# Side-chain replacements in a minibinder for ATP synthase subunit delta

The site on ATP synthase subunit delta from Candidatus Kaiserbacteria posed a problem of mixed chemistry. Leucines, valines and tyrosines lay along a helical surface and a nearby loop, interspersed with positively charged side chains. A binder had to cover the greasy patches while leaving charged groups access to water or a polar partner.

Target sequence: MDRLITTYAQLMLAYAPEKVRASMEKRGHGKLWKRTLRKALLLAGKSTARTEPVVILARESDKQKHAENIAKSGGAEARVAIDASIVGGFILQKGFSRIDRSYKTALHTLYKKVTA

Starting sequence of the 75-residue minibinder: SEEELERRVDAEIVEALRIINDGLVEAVEESGMPGAEEKKAALREAMEALEKRPTRRNALNVIGVNMRAMAALAQ

Backbone model:
Amino acid sequence: MDRLITTYAQLMLAYAPEKVRASMEKRGHGKLWKRTLRKALLLAGKSTARTEPVVILARESDKQKHAENIAKSGGAEARVAIDASIVGGFILQKGFSRIDRSYKTALHTLYKKVTA
Amino acid sequence: SEEELERRVDAEIVEALRIINDGLVEAVEESGMPGAEEKKAALREAMEALEKRPTRRNALNVIGVNMRAMAALAQ
Repeated sequence: MDRLITTYAQLMLAYAPEKVRASMEKRGHGKLWKRTLRKALLLAGKSTARTEPVVILARESDKQKHAENIAKSGGAEARVAIDASIVGGFILQKGFSRIDRSYKTALHTLYKKVTA
Repeated sequence: SEEELERRVDAEIVEALRIINDGLVEAVEESGMPGAEEKKAALREAMEALEKRPTRRNALNVIGVNMRAMAALAQ
């Protein structure tokens, strides 16, 4: 139990939390979500040096395309993870910090500005 | 209101839409999806109209065409 919760919490720190939650629900572990989140917050306060930054891209070729902006956001040394569902742009995760520069988020922000 | 739709959008917004629009044209090209040429043409046409006349109406149209291309790419 505690090992399982710690494993999920460590995955939340290293990977997208929403994907971890979906995996937990699929495996019948959804009831552990609150304890896992609490553990992840505790670990995040102590494990910043142990959690590698991750940049999420739709495809490998987008790394070079966004390299300057990724570096400006603090992701120059980040590990690359591929998630085609973002379609374009990048998402940088550093511990609990998330910088979302995906095209979907950018368009939503622009929609709000145009309609304000 | 029609008056609101004809108001100009800031050049910063037009540039941001150009960057996303160009990225989507490239993504559609790389995807090899059915109807890629039609989707690229729609993206380019909407962006050209916005650059010629930078109104809220044209910016919303670019956003809409961009979102449709994203939905197609996500399948």

All structures and outcomes described here were computed, and none was confirmed by experiment.

In the starting model, the binder's helices 2 and 4 lay against the target stretch from Tyr103 to Ala116, with further contacts to the target's Val87 and Lys65. Each variant was made from, and compared with, the parent sequence, meaning the best design up to that point. Replacements always refer to binder residues.

## Ile63Tyr

As a variant of the parent sequence, Ile63Tyr was predicted to be a much weaker binder. Ile63, in helix 4, had rested against the target's Tyr111. Tyrosine kept that contact and reached target Leu107, but the binder's Val9 lost target Val114 and its Ile13 lost target Leu110. The large ring probably fitted poorly between the helices and disturbed neighbouring contacts. The parent sequence was kept.

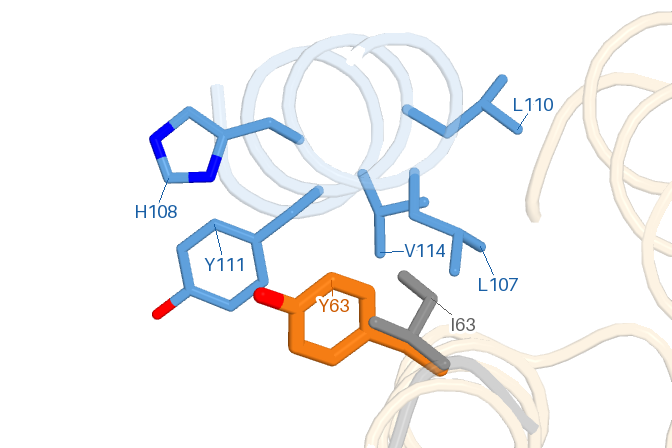
Ile63Tyr near target Leu107, His108, Leu110, Tyr111 and Val114, with the old side chain in gray, the new one in orange and target residues in blue. Dashes in these pictures mark polar contacts in a single prediction; the text goes by what most predictions agree on, which may be fewer bonds.

## Gly23Gln and Asn66Gln

Gly23Gln with Asn66Gln read as a large loss for predicted binding. Gly23, in helix 2, had only grazed the target's Lys65 and Tyr103, whereas glutamine hydrogen-bonded to the first and lay against the second. Position 66, in helix 4, touched target Leu107 both before and after.

Elsewhere, binder Ile63 gained target Leu107, but the binder's Val9 and Leu24 lost their contacts and its Glu26 lost a salt bridge to target Lys65. The new hydrogen bond thus came with a rearranged interface. Neither replacement could be blamed alone, and both were dropped.

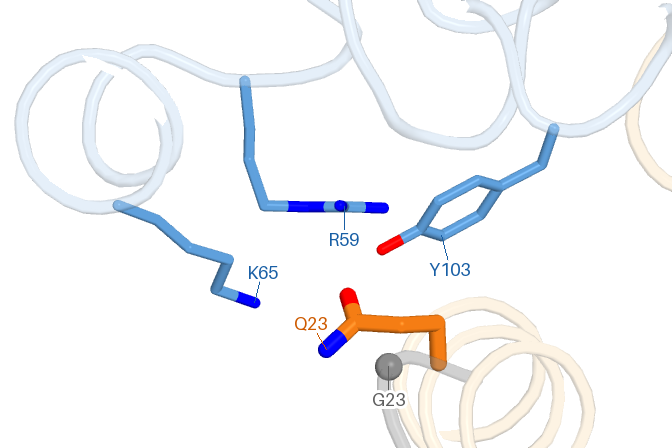
Gly23Gln with the target's Arg59, Lys65 and Tyr103.

## Leu24Glu and Glu26Ser

Given Leu24Glu and Glu26Ser, both in helix 2, the variant was expected to fall far short of the parent sequence in binding. Leu24 had leaned on the target's Tyr103, while glutamate met target Val87 instead. Serine at position 26 gave up the salt bridge to target Lys65 and found no lasting partner.

The binder's Met70 also lost target Tyr103 and its Leu73 lost target Val87, although its Ile63 and Met67 each gained a contact. Putting a carboxylate in a greasy patch was a plausible cost, but the pair did not isolate it. Neither replacement was retained.

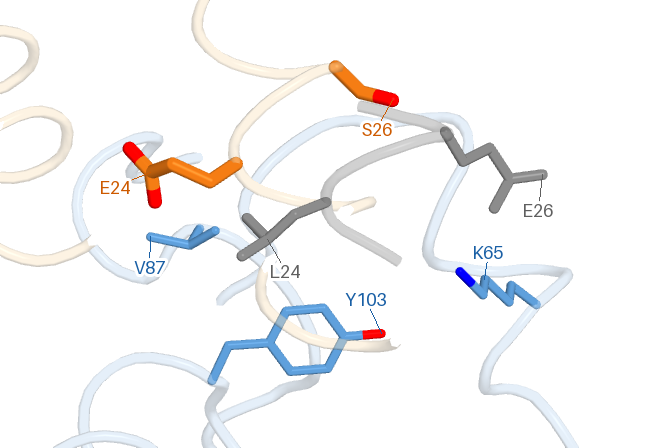
Leu24Glu and Glu26Ser with the target's Lys65, Val87 and Tyr103.

## Ile13Met and Arg56Met

With Ile13Met and Arg56Met in place, modelled binding was much weaker than for the parent sequence. Ile13, in helix 2, had covered the target's Leu110 and Val114. Arg56, in helix 4, had lain against target Val114 and hydrogen-bonded to the backbone of that residue and of Ala116. The variant could not be placed reliably on the target, so there were no new contacts to interpret. Changing two neighbours of target Val114 at once may have unsettled this end of the site, and the pair was discarded.

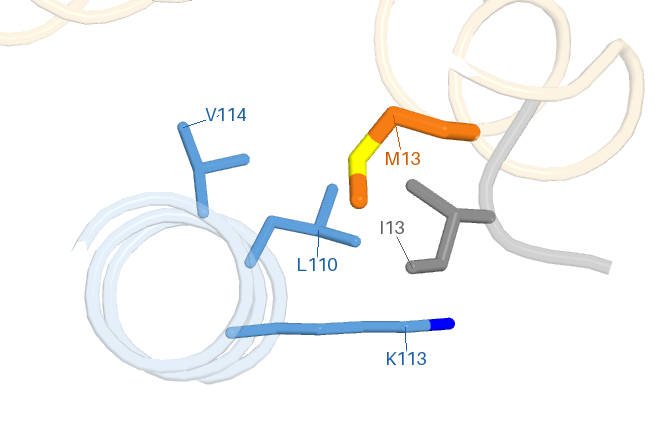
Ile13Met with the target's Leu110, Lys113 and Val114.

## Asp22Gln

Asp22Gln made the variant a stronger predicted binder than the parent sequence. Neither side chain at this helix 2 position held a persistent contact with the target, and the only addition was between binder Ile63 and target Leu110. The contacts offered little explanation. Glutamine generally suits a helix better than aspartate does, so it may have helped indirectly by steadying helix 2. This variant became the parent sequence.

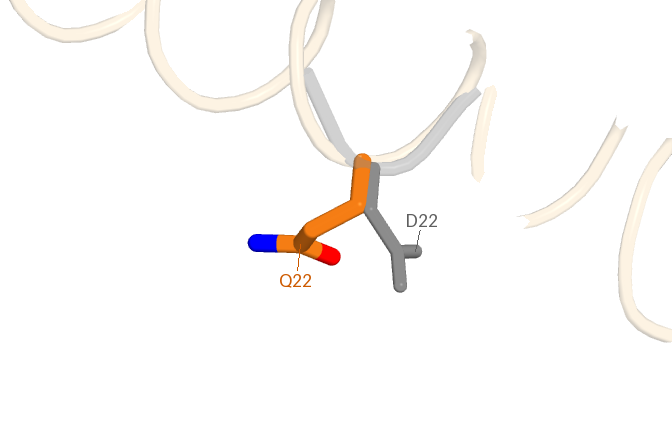
Asp22Gln, with no target residue near enough to be drawn.

## Leu60His

Leu60His came out as a loss for computed binding. Leu60, in helix 4, had spanned the target's Tyr111 and Val114, and histidine kept only Tyr111. Binder Ile63 picked up target Val114, but the binder's Val9 lost it, and its Arg56 lost the hydrogen bond to that residue's backbone. A flat, polar ring was probably a poorer cover for valine than an aliphatic chain. Leucine stayed.

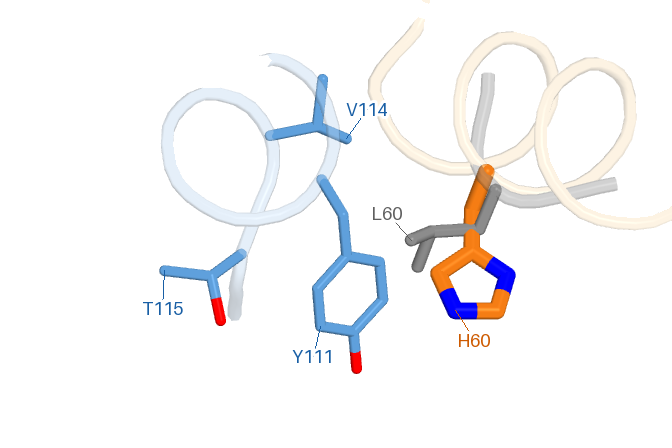
Leu60His with the target's Tyr111, Val114 and Thr115.

## Gly23Leu

Given Gly23Leu, the variant was expected to bind less well than the parent sequence. Glycine had just brushed the target's Tyr103, while leucine pressed against both Tyr103 and Val87. Binder Leu24 moved from target Tyr103 to Val87, the binder's Val9 and Glu26 lost their partners, and its Ile63 and Met67 gained new ones.

The same three contacts had disappeared in the variant containing Gly23Gln. This suggested that a large side chain here shifted the binder, and that glycine allowed a close approach. Gly23 was kept.

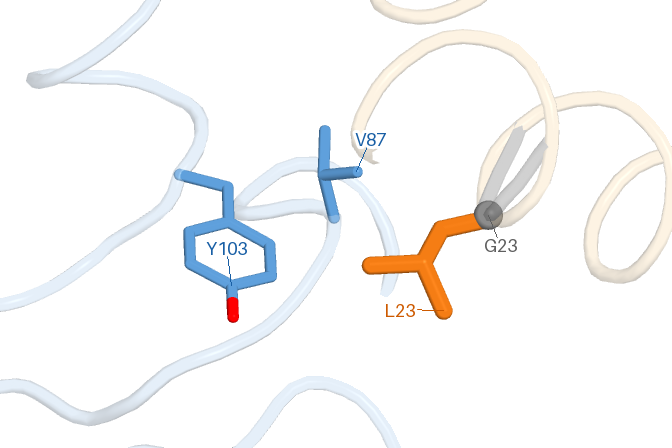
Gly23Leu with the target's Val87 and Tyr103, the old binder being superimposed on the new pose.

## Ile63Ser

With Ile63Ser in place, predicted binding was far weaker than for the parent sequence. Ile63 had been in contact with the target's Leu110 and Tyr111, and the serine variant yielded no trustworthy arrangement of the complex. A small hydroxyl side chain presumably left this hydrophobic spot unfilled. Taken with the tyrosine result, this pointed to a need for a medium-sized nonpolar residue, and isoleucine remained.

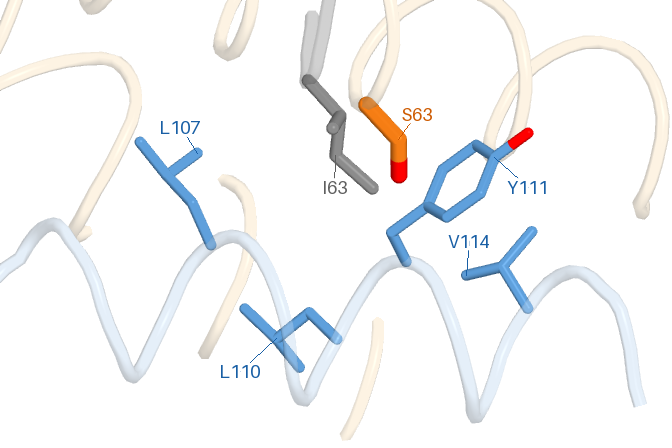
Ile63Ser with the target's Leu107, Leu110, Tyr111 and Val114.

## Ala16Met

As a variant of the parent sequence, Ala16Met was modelled as a weaker binder. Both alanine and methionine at this helix 2 position touched the target's Leu110, so the longer chain found no additional partner. Elsewhere, binder Glu30 came close to target Asp62. Repulsion between those negative charges may have contributed, although the local contacts did not explain the decline. The replacement was not taken forward.

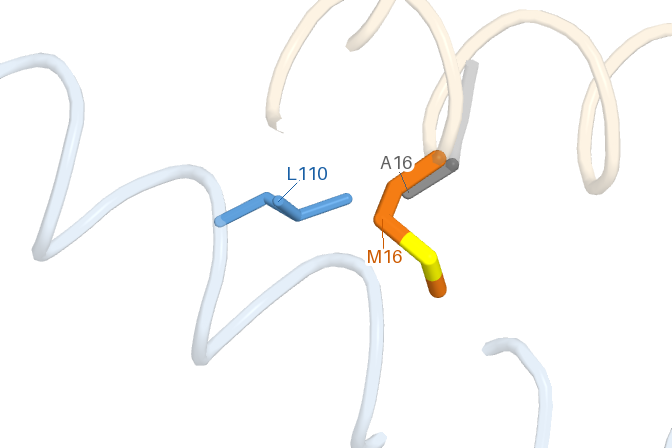
Ala16Met with the target's Leu110.

## Ala27Ile

Ala27Ile counted as a gain for predicted binding. Ala27, in helix 2, had scarcely reached the target's Arg59. Isoleucine settled against both that loop residue and target Tyr103, with no contacts lost elsewhere. Its branched hydrocarbon probably filled spare room beside the tyrosine ring and the aliphatic part of the arginine. The new parent sequence carried Asp22Gln and Ala27Ile.

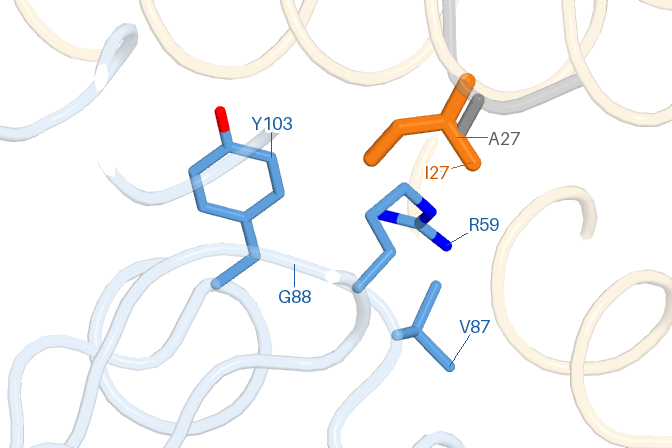
Ala27Ile with the target's Arg59, Val87, Gly88 and Tyr103.

## Arg56Lys

Given Arg56Lys, the variant was expected to bind about as well as the parent sequence. Lysine still lay against the target's Val114 but lacked arginine's hydrogen bonds to the backbone of Val114 and Ala116. Those bonds therefore seemed dispensable, at least when a long, positively charged side chain remained. With no advantage to the change, arginine was retained.

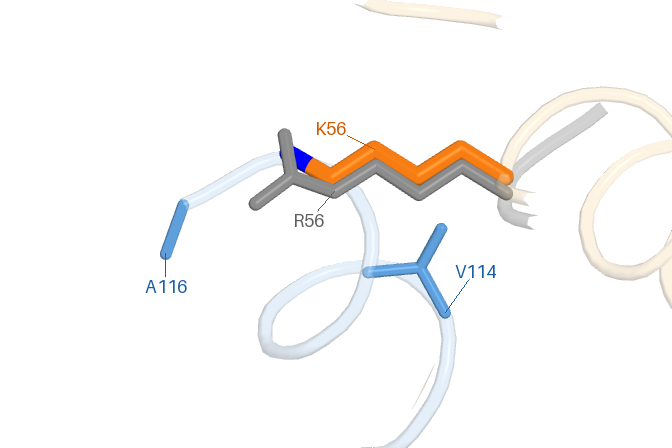
Arg56Lys with the target's Val114 and Ala116.

## Ile13Val

With Ile13Val in place, computed binding was about the same as for the parent sequence. Valine, one carbon smaller, kept the contact with the target's Leu110 and no longer reached Val114. Several other binder residues surrounded that target valine, which may have made the loss easy to absorb. The parent sequence was unchanged.

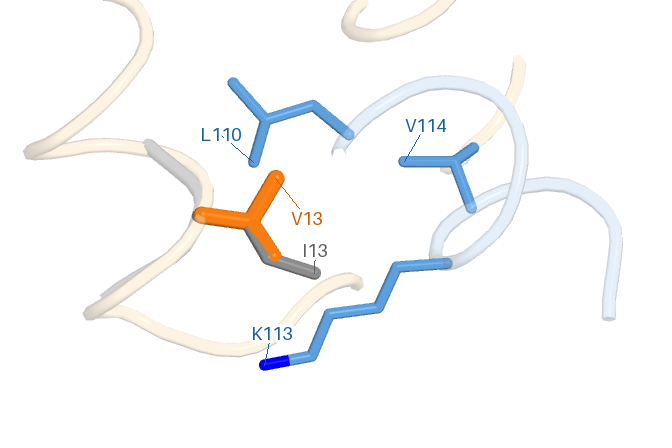
Ile13Val with the target's Leu110, Lys113 and Val114.

## Leu60Met

Leu60Met gave a binder predicted to be about as effective as the parent sequence. Methionine held on to the target's Val114 while exchanging Tyr111 for Thr115. Histidine had kept Tyr111, lost Val114 and fared worse, so nonpolar cover for Val114 looked like the more important job of this position. Methionine was not adopted.

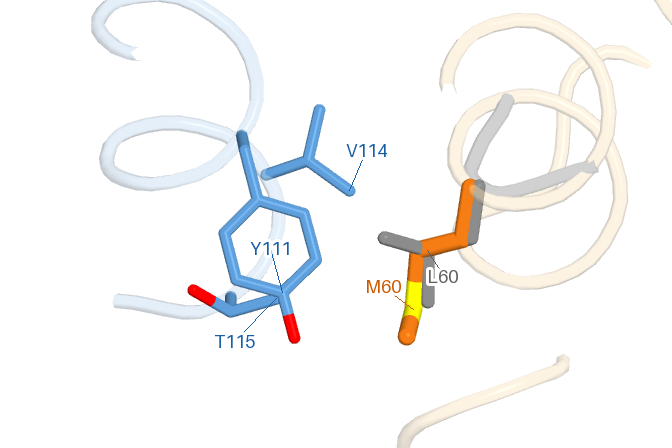
Leu60Met with the target's Tyr111, Val114 and Thr115.

## Glu26Gln

Glu26Gln amounted to a non-event for modelled binding. Glutamate had formed a salt bridge with the target's Lys65, which the neutral glutamine only skimmed. Ion pairs at the rim of an interface compete with water and often contribute little. The result also cast suspicion on Leu24Glu in the earlier pair, although serine at position 26 was never tested alone. Glutamate stayed.

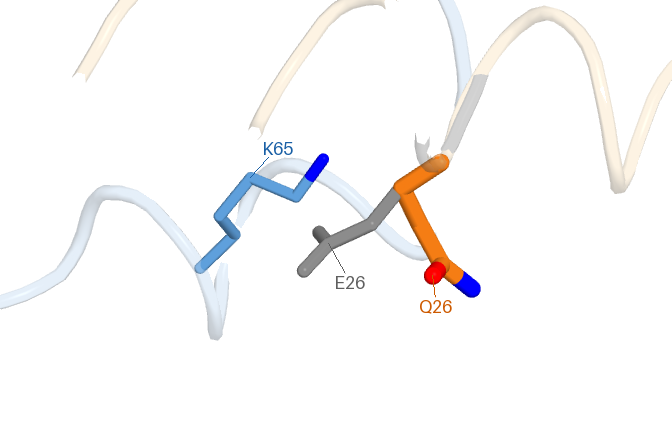
Glu26Gln with the target's Lys65.

## Leu24Tyr

Given Leu24Tyr, the variant was expected to bind far less well than the parent sequence. Leucine had touched the target's Tyr103, whereas the new ring met target Val87 and Leu107. Binder Glu26 switched its salt bridge from target Lys65 to Arg59, and binder Glu30 also paired with that arginine.

Further along, binder Ile13 lost target Val114 and binder Ile63 lost target Leu110. The bulky ring apparently shifted the interface, and the added ion pairing did not compensate. Leu24 was kept.

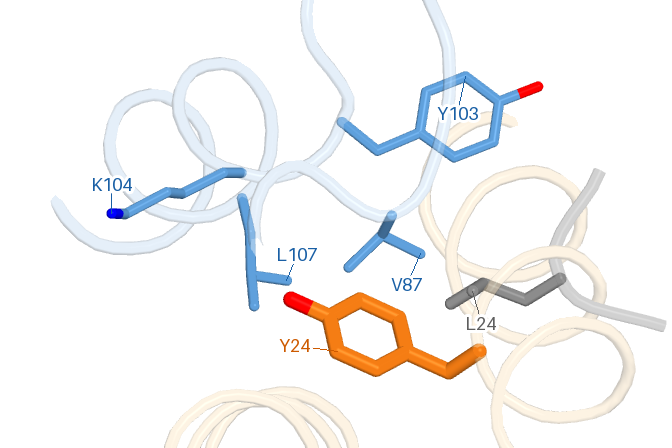
Leu24Tyr with the target's Val87, Tyr103, Lys104 and Leu107.

## Ala16Gln and Met70Ile

With Ala16Gln and Met70Ile in place, predicted binding was stronger than for the parent sequence. Glutamine touched the target's Leu110, as alanine had. Isoleucine, in helix 4, kept methionine's contacts with target Val87, Tyr103 and Lys104, and binder Met67 gained target Lys104.

The less flexible isoleucine might have fitted more snugly, or glutamine might have suited a partly exposed position. The nearly unchanged contacts could not settle this, and neither replacement was tested alone. Both entered the parent sequence.

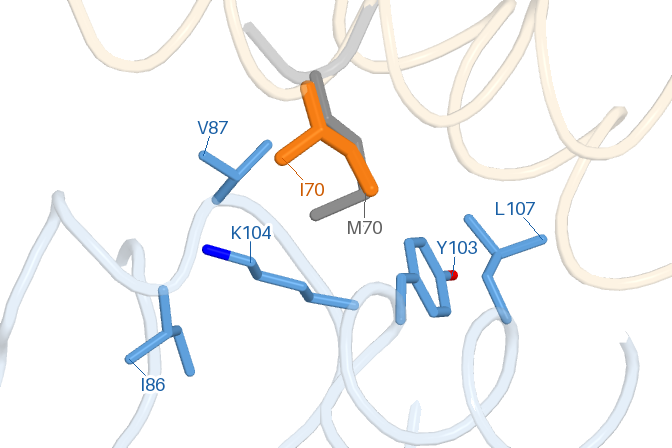
Met70Ile with the target's Ile86, Val87, Tyr103, Lys104 and Leu107.

## Arg56Lys in the updated parent sequence

As a variant of the updated parent sequence, Arg56Lys was predicted to be a roughly equal binder. Lysine again stayed against the target's Val114 and gave up the backbone hydrogen bonds to Val114 and Ala116. The repeat supported the inference that these bonds added little, and Arg56 remained.

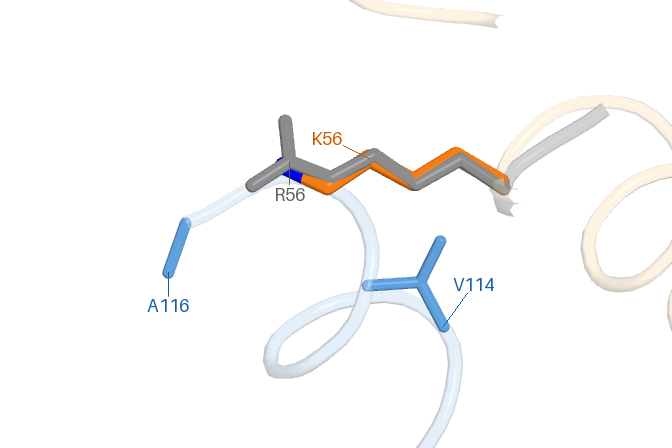
Arg56Lys in the updated parent sequence, with the target's Val114 and Ala116.

## Leu60Ile

Leu60Ile registered as neutral for computed binding. Isoleucine preserved leucine's contacts with the target's Tyr111 and Val114 and added Thr115, while binder Ile20 lost target Ala106. Like methionine, it supplied a nonpolar chain beside target Val114, where the exact shape seemed to matter little. Leucine was retained.

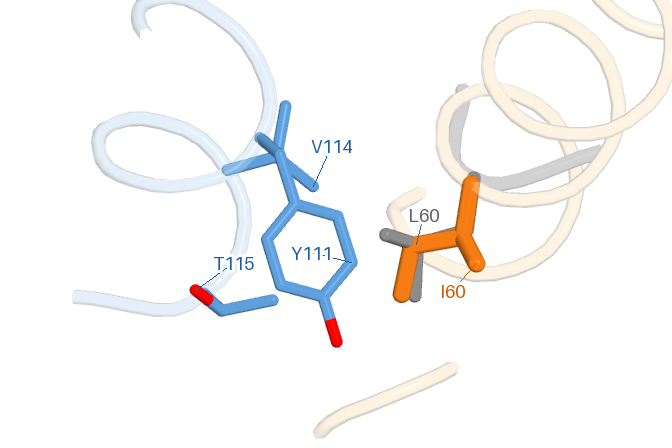
Leu60Ile with the target's Tyr111, Val114 and Thr115.

## Ile20Leu

Given Ile20Leu, the variant was expected to fall short of the parent sequence in binding. Both isomers at this helix 2 position touched the target's Tyr103, Ala106 and Leu107. However, binder Leu24 lost target Tyr103 and binder Ile70 lost target Lys104. Moving the branch point one carbon outward probably altered the fit enough to nudge these neighbours. Isoleucine stayed.

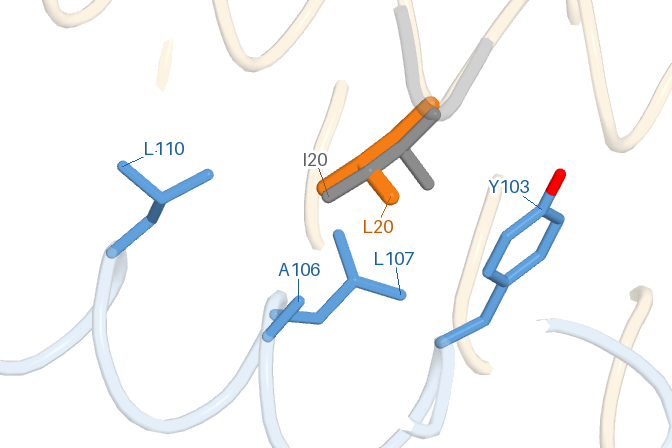
Ile20Leu with the target's Tyr103, Ala106, Leu107 and Leu110.

## The resulting design

The best design overall carried Ala16Gln, Asp22Gln, Ala27Ile and Met70Ile. It was predicted to bind far better than the starting design, and its interface was modelled with confidence.

Final sequence: SEEELERRVDAEIVEQLRIINQGLVEIVEESGMPGAEEKKAALREAMEALEKRPTRRNALNVIGVNMRAIAALAQ

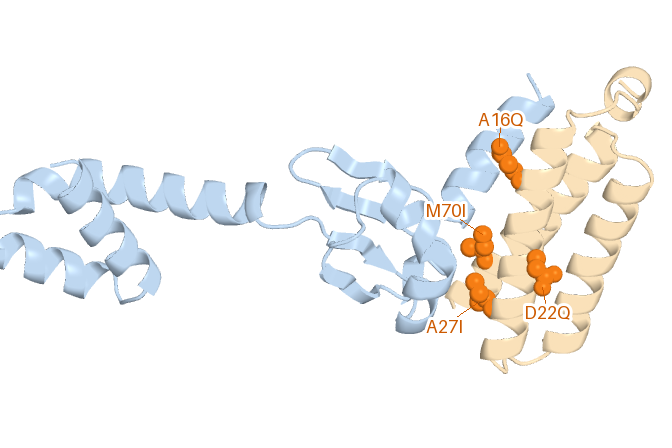
The whole final complex, with the target in pale blue, the binder in pale orange and the side chains that differ from the start as orange spheres.

## What the predictions favored at this site

The predictions favored a closely fitted aliphatic surface over the target's Val87, Tyr103, Leu107, Leu110, Tyr111 and Val114. On the binder, Ile20, Leu24 and Ile63 were sensitive to replacement and did best as these medium-sized hydrophobic residues. Position 23 did best as glycine, while position 27 benefited from isoleucine reaching target Arg59 and Tyr103. Glutamine was preferred to aspartate at position 22, away from the target, and Gln16 and Ile70 were supported only as a pair.

There was more freedom around target Val114. Binder position 60 accepted leucine, isoleucine or methionine, position 13 isoleucine or valine, and position 56 arginine or lysine. Neither the binder's Glu26 salt bridge nor its Arg56 hydrogen bonds appeared essential.

The predictions argued against tyrosine at binder positions 24 and 63, serine at 63, histidine at 60, leucine at 20, methionine at 16 and bulk at 23, and probably against a negative charge at 24. Extra contacts tended to be a poor bargain when they displaced the existing hydrophobic fit.